Client: How does a nanobody grip a site where small, nonpolar side chains lie among charged ones? My target is the mRNA interferase MqsR.

Target sequence: MEKGTPHCKLPVVKALVEAGQVRATASAFSGARDLGIDDLDGMCAVVLALTGADFYKSMTTHADHRVWQDVYRGKTPCGDEVYLKLTVIDGVLIVSFKEL

Starting nanobody: QVQLVESGGGLVQAGDSLRLSCAASGRSGIVLGDGWFRQALGKEREFVAVIFRETGVTYYTDSVKGRFTISRDNAKNTVYLQMNSLKPEDTAVYYCARKVLKGLRLVYEPEAYHYWGQGTQVTVSS

The two are predicted to dock like this:
């Protein structure tokens, strides 16, 4: 399932990141490395730079239609476009971080 | 390279107010927030309050909620702690601290903060 509005408000996501309540999946770390970003700090810099205009869609997981993930089109400091998928589950979880 | 300078501490009576200031200078990378810790004699340094740079969201330790207010003036690069209804248990050295995006840790941990002021004494007599 998909929807055109964020499931979690971006200011709430950013506040959790600022508070250090953020982690990432192994696949997000792998995708970030392919984009020249080698740690969680670098991924968080991209999240903190997002705006509402960067929102793409919200979608449910295949495994559980009650779990929503928000997708943004972000940019690295070098200007590469990023498919960034995140959810709020005991802090922010960066689910995907990869080249668009 | 970053300097944090506290001011505004002093000796007051229970029920009084004080306003602490923390002026920041120098370059610190991506600033996440600025806040206050305090250390009473014989105790560990404890979290008091923080204000985040991007969102403006504030966090307070439970014992000061409703009495203390953290605020900032970005033009002056200064963070304030307004302390109302002071109690003898608020007696401590108050430290200003800056959190930057460099190894993320939880907001209430002293290790989450990378730059520290020298401290200012607040003494509240009964």
């Amino acid at each position: 399932m998909e929807k055109g509005t964020p499931h979690c408000k971006l200011p709430v996501v950013k506040a959790l990141v600022e508070a250090g309540q953020v982690r990432a999946t192994a696949s997000a770390f792998s995708g970030a490395r392919d984009l020249g970003i080698d740690d969680l700090d670098g991924m968080c810099a991209v999240v903190l730079a997002l705006t509402g205009a960067d929102f793409y869609k919200s979608m449910t997981t295949h495994a559980d239609h009650r779990v929503w993930q928000d997708v943004y089109r972000g940019k690295t400091p070098c200007g590469d476009e990023v498919y960034l998928k995140l959810t709020v589950i005991d802090g922010v979880l960066i689910v995907s971080f990869k080249e668009l | 390279q970053v300097q944090l300078v506290e001011s505004g501490g002093g000796l007051v009576q229970a029920g009084d107010s004080l306003r602490l200031s923390c002026a920041a200078s120098g370059r610190s990378g991506i600033v996440l927030g600025d806040g206050w810790f305090r250390q009473a004699l014989g105790k560990e340094r404890e979290f008091v309050a923080v204000i985040f740079r991007e969102t403006g969201v504030t966090y307070y330790t439970d014992s000061v909620k409703g009495r203390f207010t953290i605020s900032r003036d970005n033009a002056k690069n200064t963070v304030y702690l307004q302390m109302n209804s002071l109690k003898p248990e608020d007696t401590a050295v108050y430290y200003c601290a800056r959190k930057v995006l460099k190894g993320l840790r939880l907001v209430y941990e002293p290790e989450a903060y990378h730059y520290w002021g020298q401290g200012t004494q607040v003494t509240v007599s009964s």

Consultant: It has to cover the nonpolar surface while giving polar groups partners in place of water. Every structure and binding outcome here comes from computation, with no experiment behind it. Numbering is sequential along each chain and follows no antibody scheme.

At the start, the binder's CDR2 lies against the target helix bearing K14, A15, E18 and A19. CDR3 also reaches target A19 and extends to another helix, bearing D41, C44 and A45.

Client: What does F52→Y do in the binder's CDR2?

Consultant: Predicted binding is far weaker. F52 rests against target E18 and A19, whereas the tyrosine design cannot be placed reliably. The added hydroxyl may lack room or a partner.

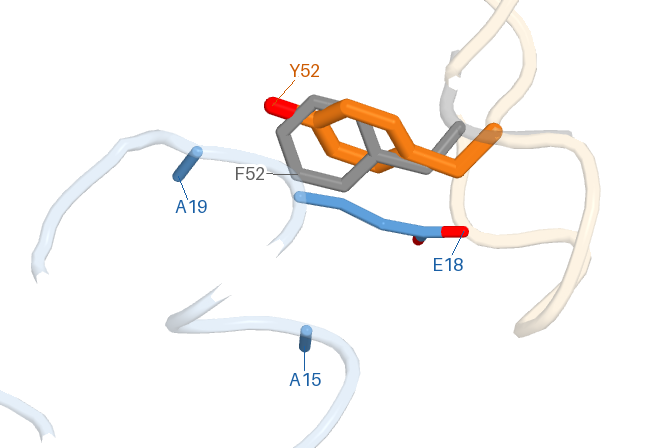
F52→Y near target A15, E18 and A19, with the old side chain gray, the new one orange and target residues blue. Only one of the repeated predictions is pictured each time, with dashes for its possible hydrogen bonds; a bond that most other predictions lack is treated as absent in the text.

Client: And L104→Y, in CDR3?

Consultant: Computed binding goes down sharply, so the starting design remains the current lead. Leucine contacts target G20, L40 and C44. Tyrosine yields no dependable arrangement, perhaps because its rigid ring fits this patch poorly.

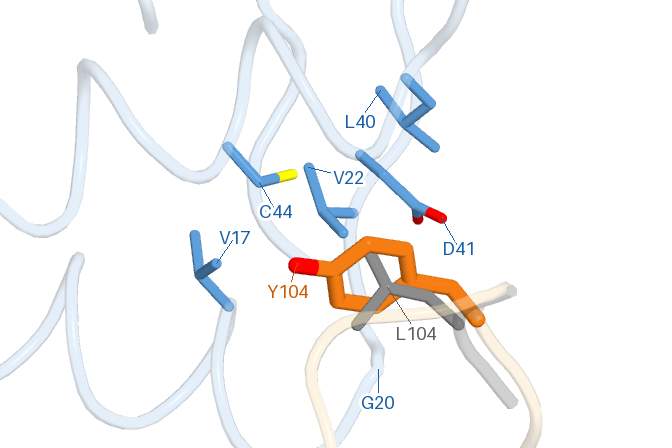
L104→Y beside target V17, G20, V22, L40, D41 and C44.

Client: How does F52→M fare?

Consultant: It is predicted to diminish binding greatly. Methionine is still nonpolar, but the complex becomes uncertain. A flexible chain may be a poor substitute for the flat ring against target E18 and A19.

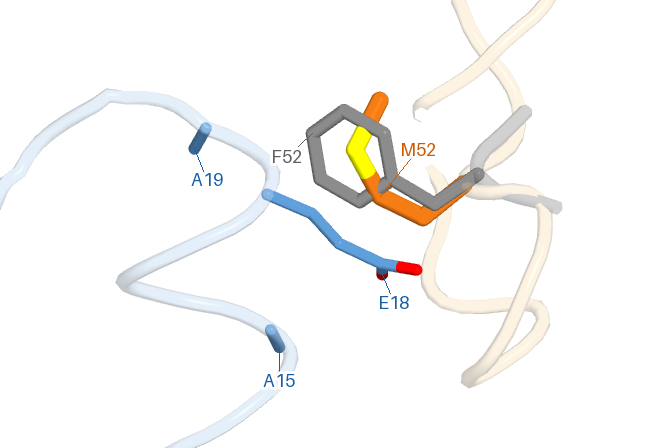
F52→M with target A15, E18 and A19.

Client: What about G103→N in CDR3?

Consultant: Predicted binding is improved, and this design becomes the current lead. Both residues hydrogen-bond to target D41 through their backbone. Elsewhere, binder T55 loses its backbone bond to target E18, and binder L104 leaves target L40, so the contacts don't explain the gain.

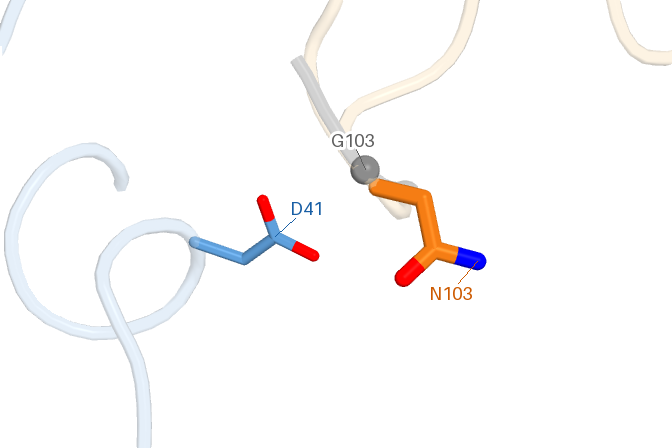
G103→N next to target D41.

Client: Suppose E54→L in CDR2 comes with L101→S in CDR3.

Consultant: Predicted binding is much weaker than the current lead's, with no trustworthy placement. Binder E54 forms a salt bridge with target K14, and binder L101 covers target D41, C44 and A45. Losing either the charge or the nonpolar cover could be responsible.

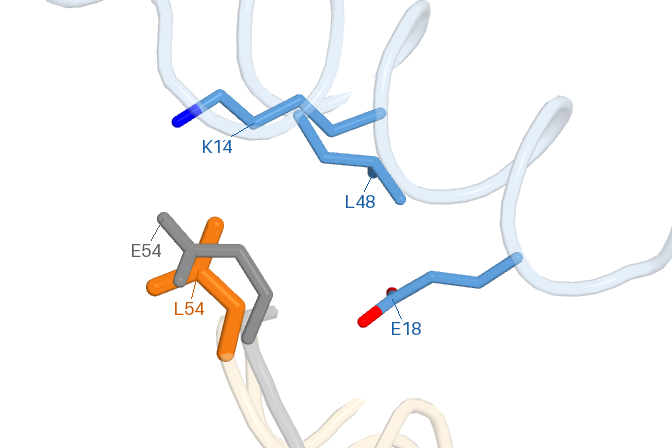
E54→L overlaid on the earlier design's pose, with target K14, E18 and L48.

Client: What happens with L104→K?

Consultant: Computed binding drops steeply. In the current lead, leucine touches target C44 and its backbone bonds to target D41. Lysine could in principle pair with that aspartate, yet no reliable complex emerges. Together with tyrosine, this suggests a preference for a compact, nonpolar side chain.

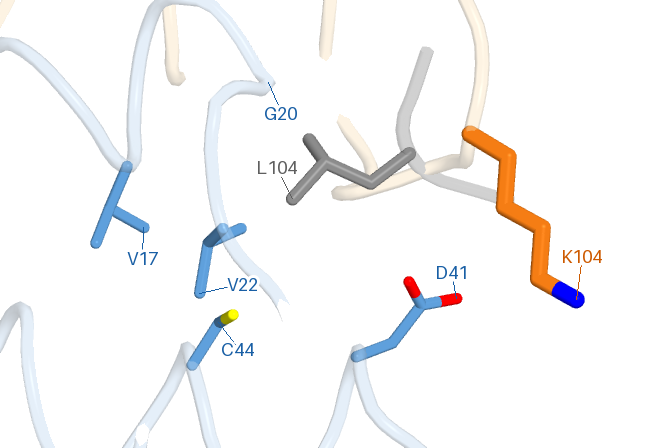
L104→K overlaid on the earlier design's pose, with target V17, G20, V22, D41 and C44.

Client: And V107→A in CDR3?

Consultant: Predicted binding is stronger, and the replacement joins N103 in the current lead. Alanine keeps valine's contact and backbone-to-backbone hydrogen bond with target A19. Binder K99 gains a bond to the backbone of target E18, while binder Y59 loses contact with A19. The smaller side chain may let the loop settle differently.

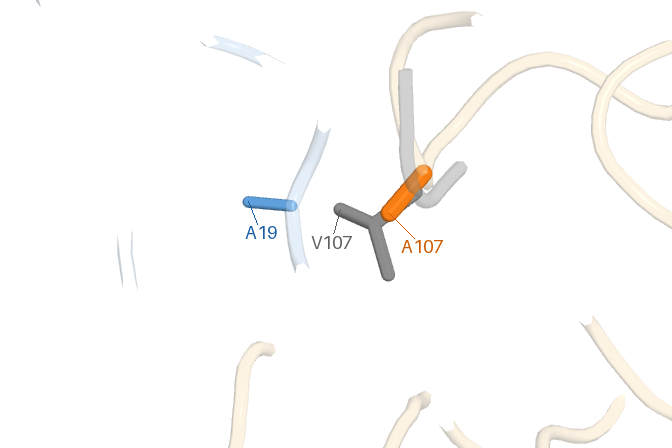
V107→A beside target A19.

Client: What comes of F52→S?

Consultant: Predicted binding is greatly reduced, and the binder's position becomes doubtful. Small, polar serine presumably cannot supply the surface that the ring lays over target E18 and A19.

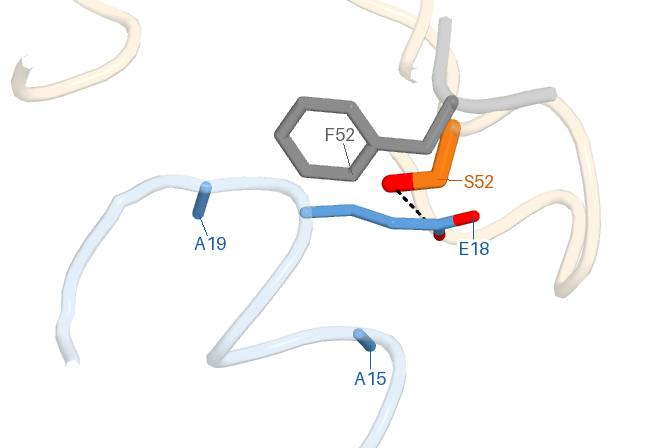
F52→S near target A15, E18 and A19.

Client: How about F52→L together with E54→D?

Consultant: Computed binding goes far down. Leucine contacts target A15 as well as E18 and A19, and binder K99 gains contact with A19. The shorter aspartate keeps the backbone bond to target E18, but loses the salt bridge to target K14 and brings its negative charge near E18. Repulsion is plausible, though this design cannot separate the replacements.

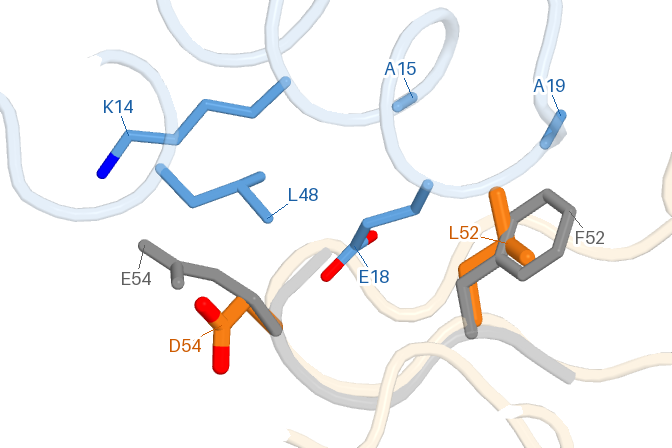
F52→L and E54→D with target K14, A15, E18, A19 and L48.

Client: What does L101→W do?

Consultant: It is predicted to diminish binding severely. Leucine fits against target D41, C44 and A45, while tryptophan leaves the complex unresolved. Its double ring may be too bulky there.

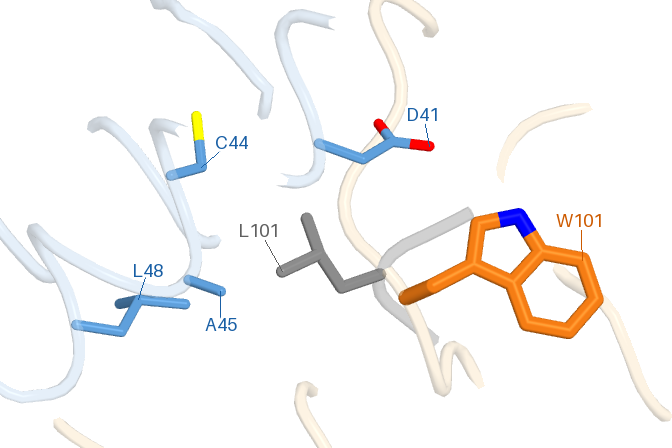
L101→W overlaid on the earlier design's pose, with target D41, C44, A45 and L48.

Client: And its neighbor, K102→M?

Consultant: Predicted binding is much weaker. Both side chains only graze target D41, so direct contacts don't account for it. Lysine's charge might contribute through longer-range attraction.

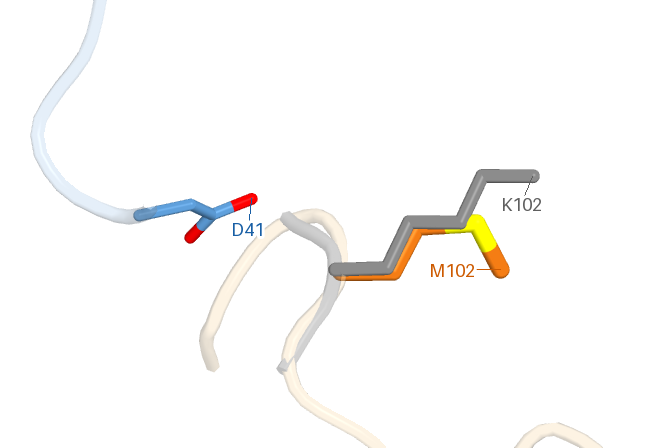
K102→M near target D41.

Client: What about E54→Q with L106→F in CDR3?

Consultant: The pair is predicted to boost binding, and both enter the current lead. Glutamine trades the salt bridge with target K14 for a hydrogen bond, keeps its backbone bond to target E18, and adds a bond to the backbone of target L48. Unlike glutamate, its side chain can donate hydrogen bonds as well as accept them.

Phenylalanine retains leucine's contact with target Q21 and also reaches target A19, which binder Y59 touches again. Either replacement, or both, could supply the gain.

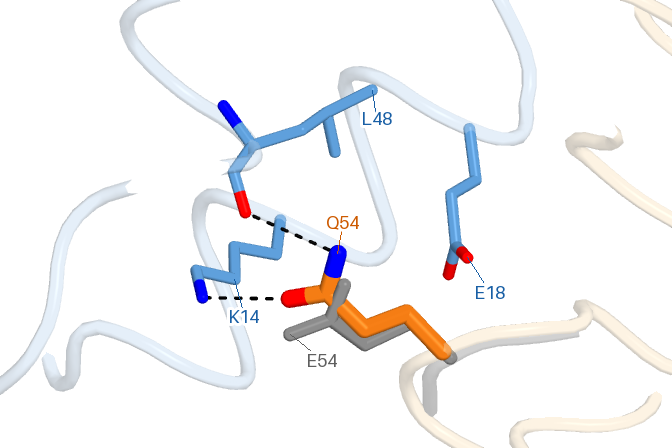
E54→Q with target K14, E18 and L48.

Client: How does F52→G compare with that design?

Consultant: Computed binding goes down. Glycine only brushes target E18 and leaves A19. Binder Q54 no longer rests against target K14, and binder F106 shifts from target A19 to G20, suggesting that the ring helps seat other residues. The contacts don't show why this costs less than serine does in an earlier lead.

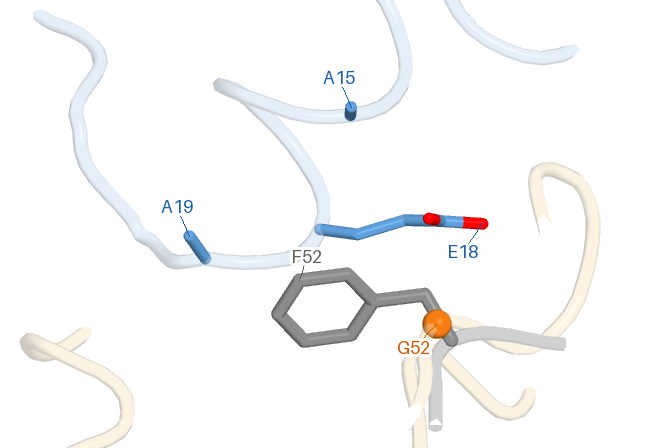
F52→G beside target A15, E18 and A19.

Client: What follows from N103→T?

Consultant: Predicted binding is sharply reduced, with no dependable placement. Asparagine, like glycine before it, bonds to target D41 through its backbone. Threonine branches close to the backbone and may disfavor the loop shape this requires.

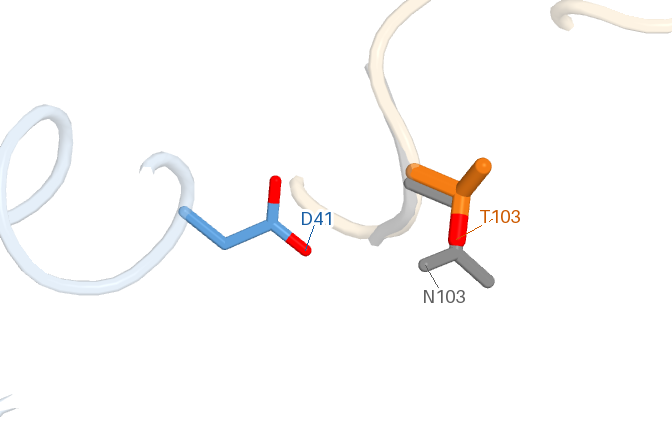
N103→T next to target D41.

Client: And F52→L on its own?

Consultant: Predicted binding is weaker. Leucine keeps target E18 and A19 and adds A15, and binder L104 reaches target V22, but binder T55 no longer nestles against E18. Touching more residues need not mean a better fit.

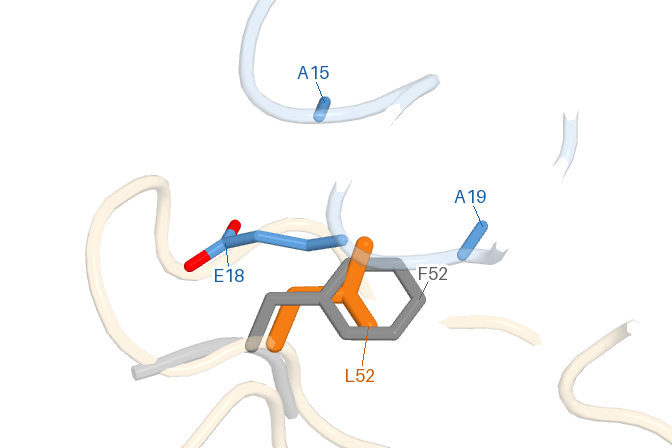
F52→L with target A15, E18 and A19.

Client: What does K99→R do in CDR3?

Consultant: Predicted binding is essentially unchanged, so the current lead keeps lysine. Arginine preserves the bond to the backbone of target E18 but loses contact with A19. Binder L104 exchanges target C44 for V22, binder F106 gains target G20, and binder L32 and Y59 leave target E18 and A19, respectively. These shifts may roughly cancel.

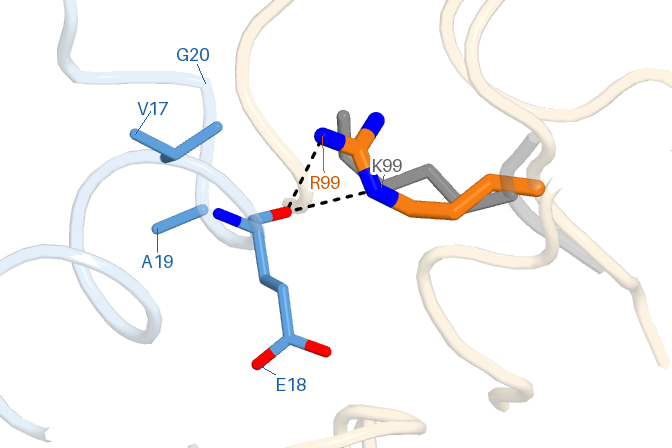
K99→R near target V17, E18, A19 and G20.

Client: Which design is best overall?

Consultant: The one carrying E54→Q, G103→N, L106→F and V107→A. Its predicted binding is far stronger than the starting design's, and its interface is modelled with confidence.

Final nanobody: QVQLVESGGGLVQAGDSLRLSCAASGRSGIVLGDGWFRQALGKEREFVAVIFRQTGVTYYTDSVKGRFTISRDNAKNTVYLQMNSLKPEDTAVYYCARKVLKNLRFAYEPEAYHYWGQGTQVTVSS

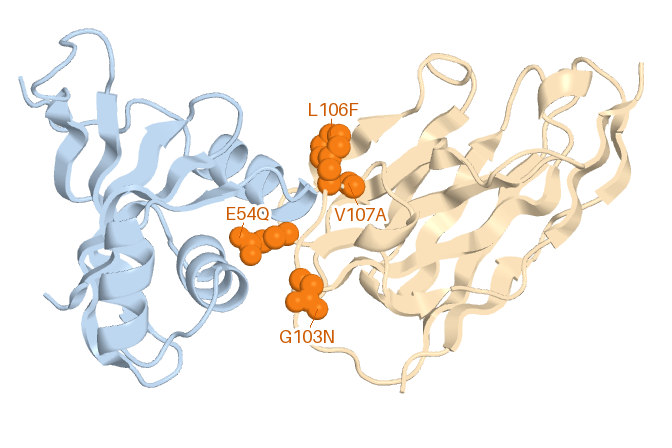
The whole final complex, with the target pale blue, the binder pale orange and side chains that differ from the start as orange spheres.

Client: So what does this target want from a binder?

Consultant: The predictions favor hydrogen bonds around target E18 and nonpolar cover over target A19. Binder R53, Q54, T55 and K99 supply those bonds, while F52, Y59, F106 and A107 gather around A19. Phenylalanine beats every alternative tried at binder position 52, alanine beats valine at 107, and lysine or arginine serves at 99. An amide at 54 and an aromatic ring at 106 are favored as a pair.

Toward target D41 and C44, the predictions favor leucines at binder positions 101 and 104, lysine at 102 and asparagine at 103. They argue against tryptophan at 101, methionine at 102, threonine at 103, and tyrosine or lysine at 104. Leucine or aspartate at 54 and serine at 101 are also suspect, though each appears only alongside another replacement.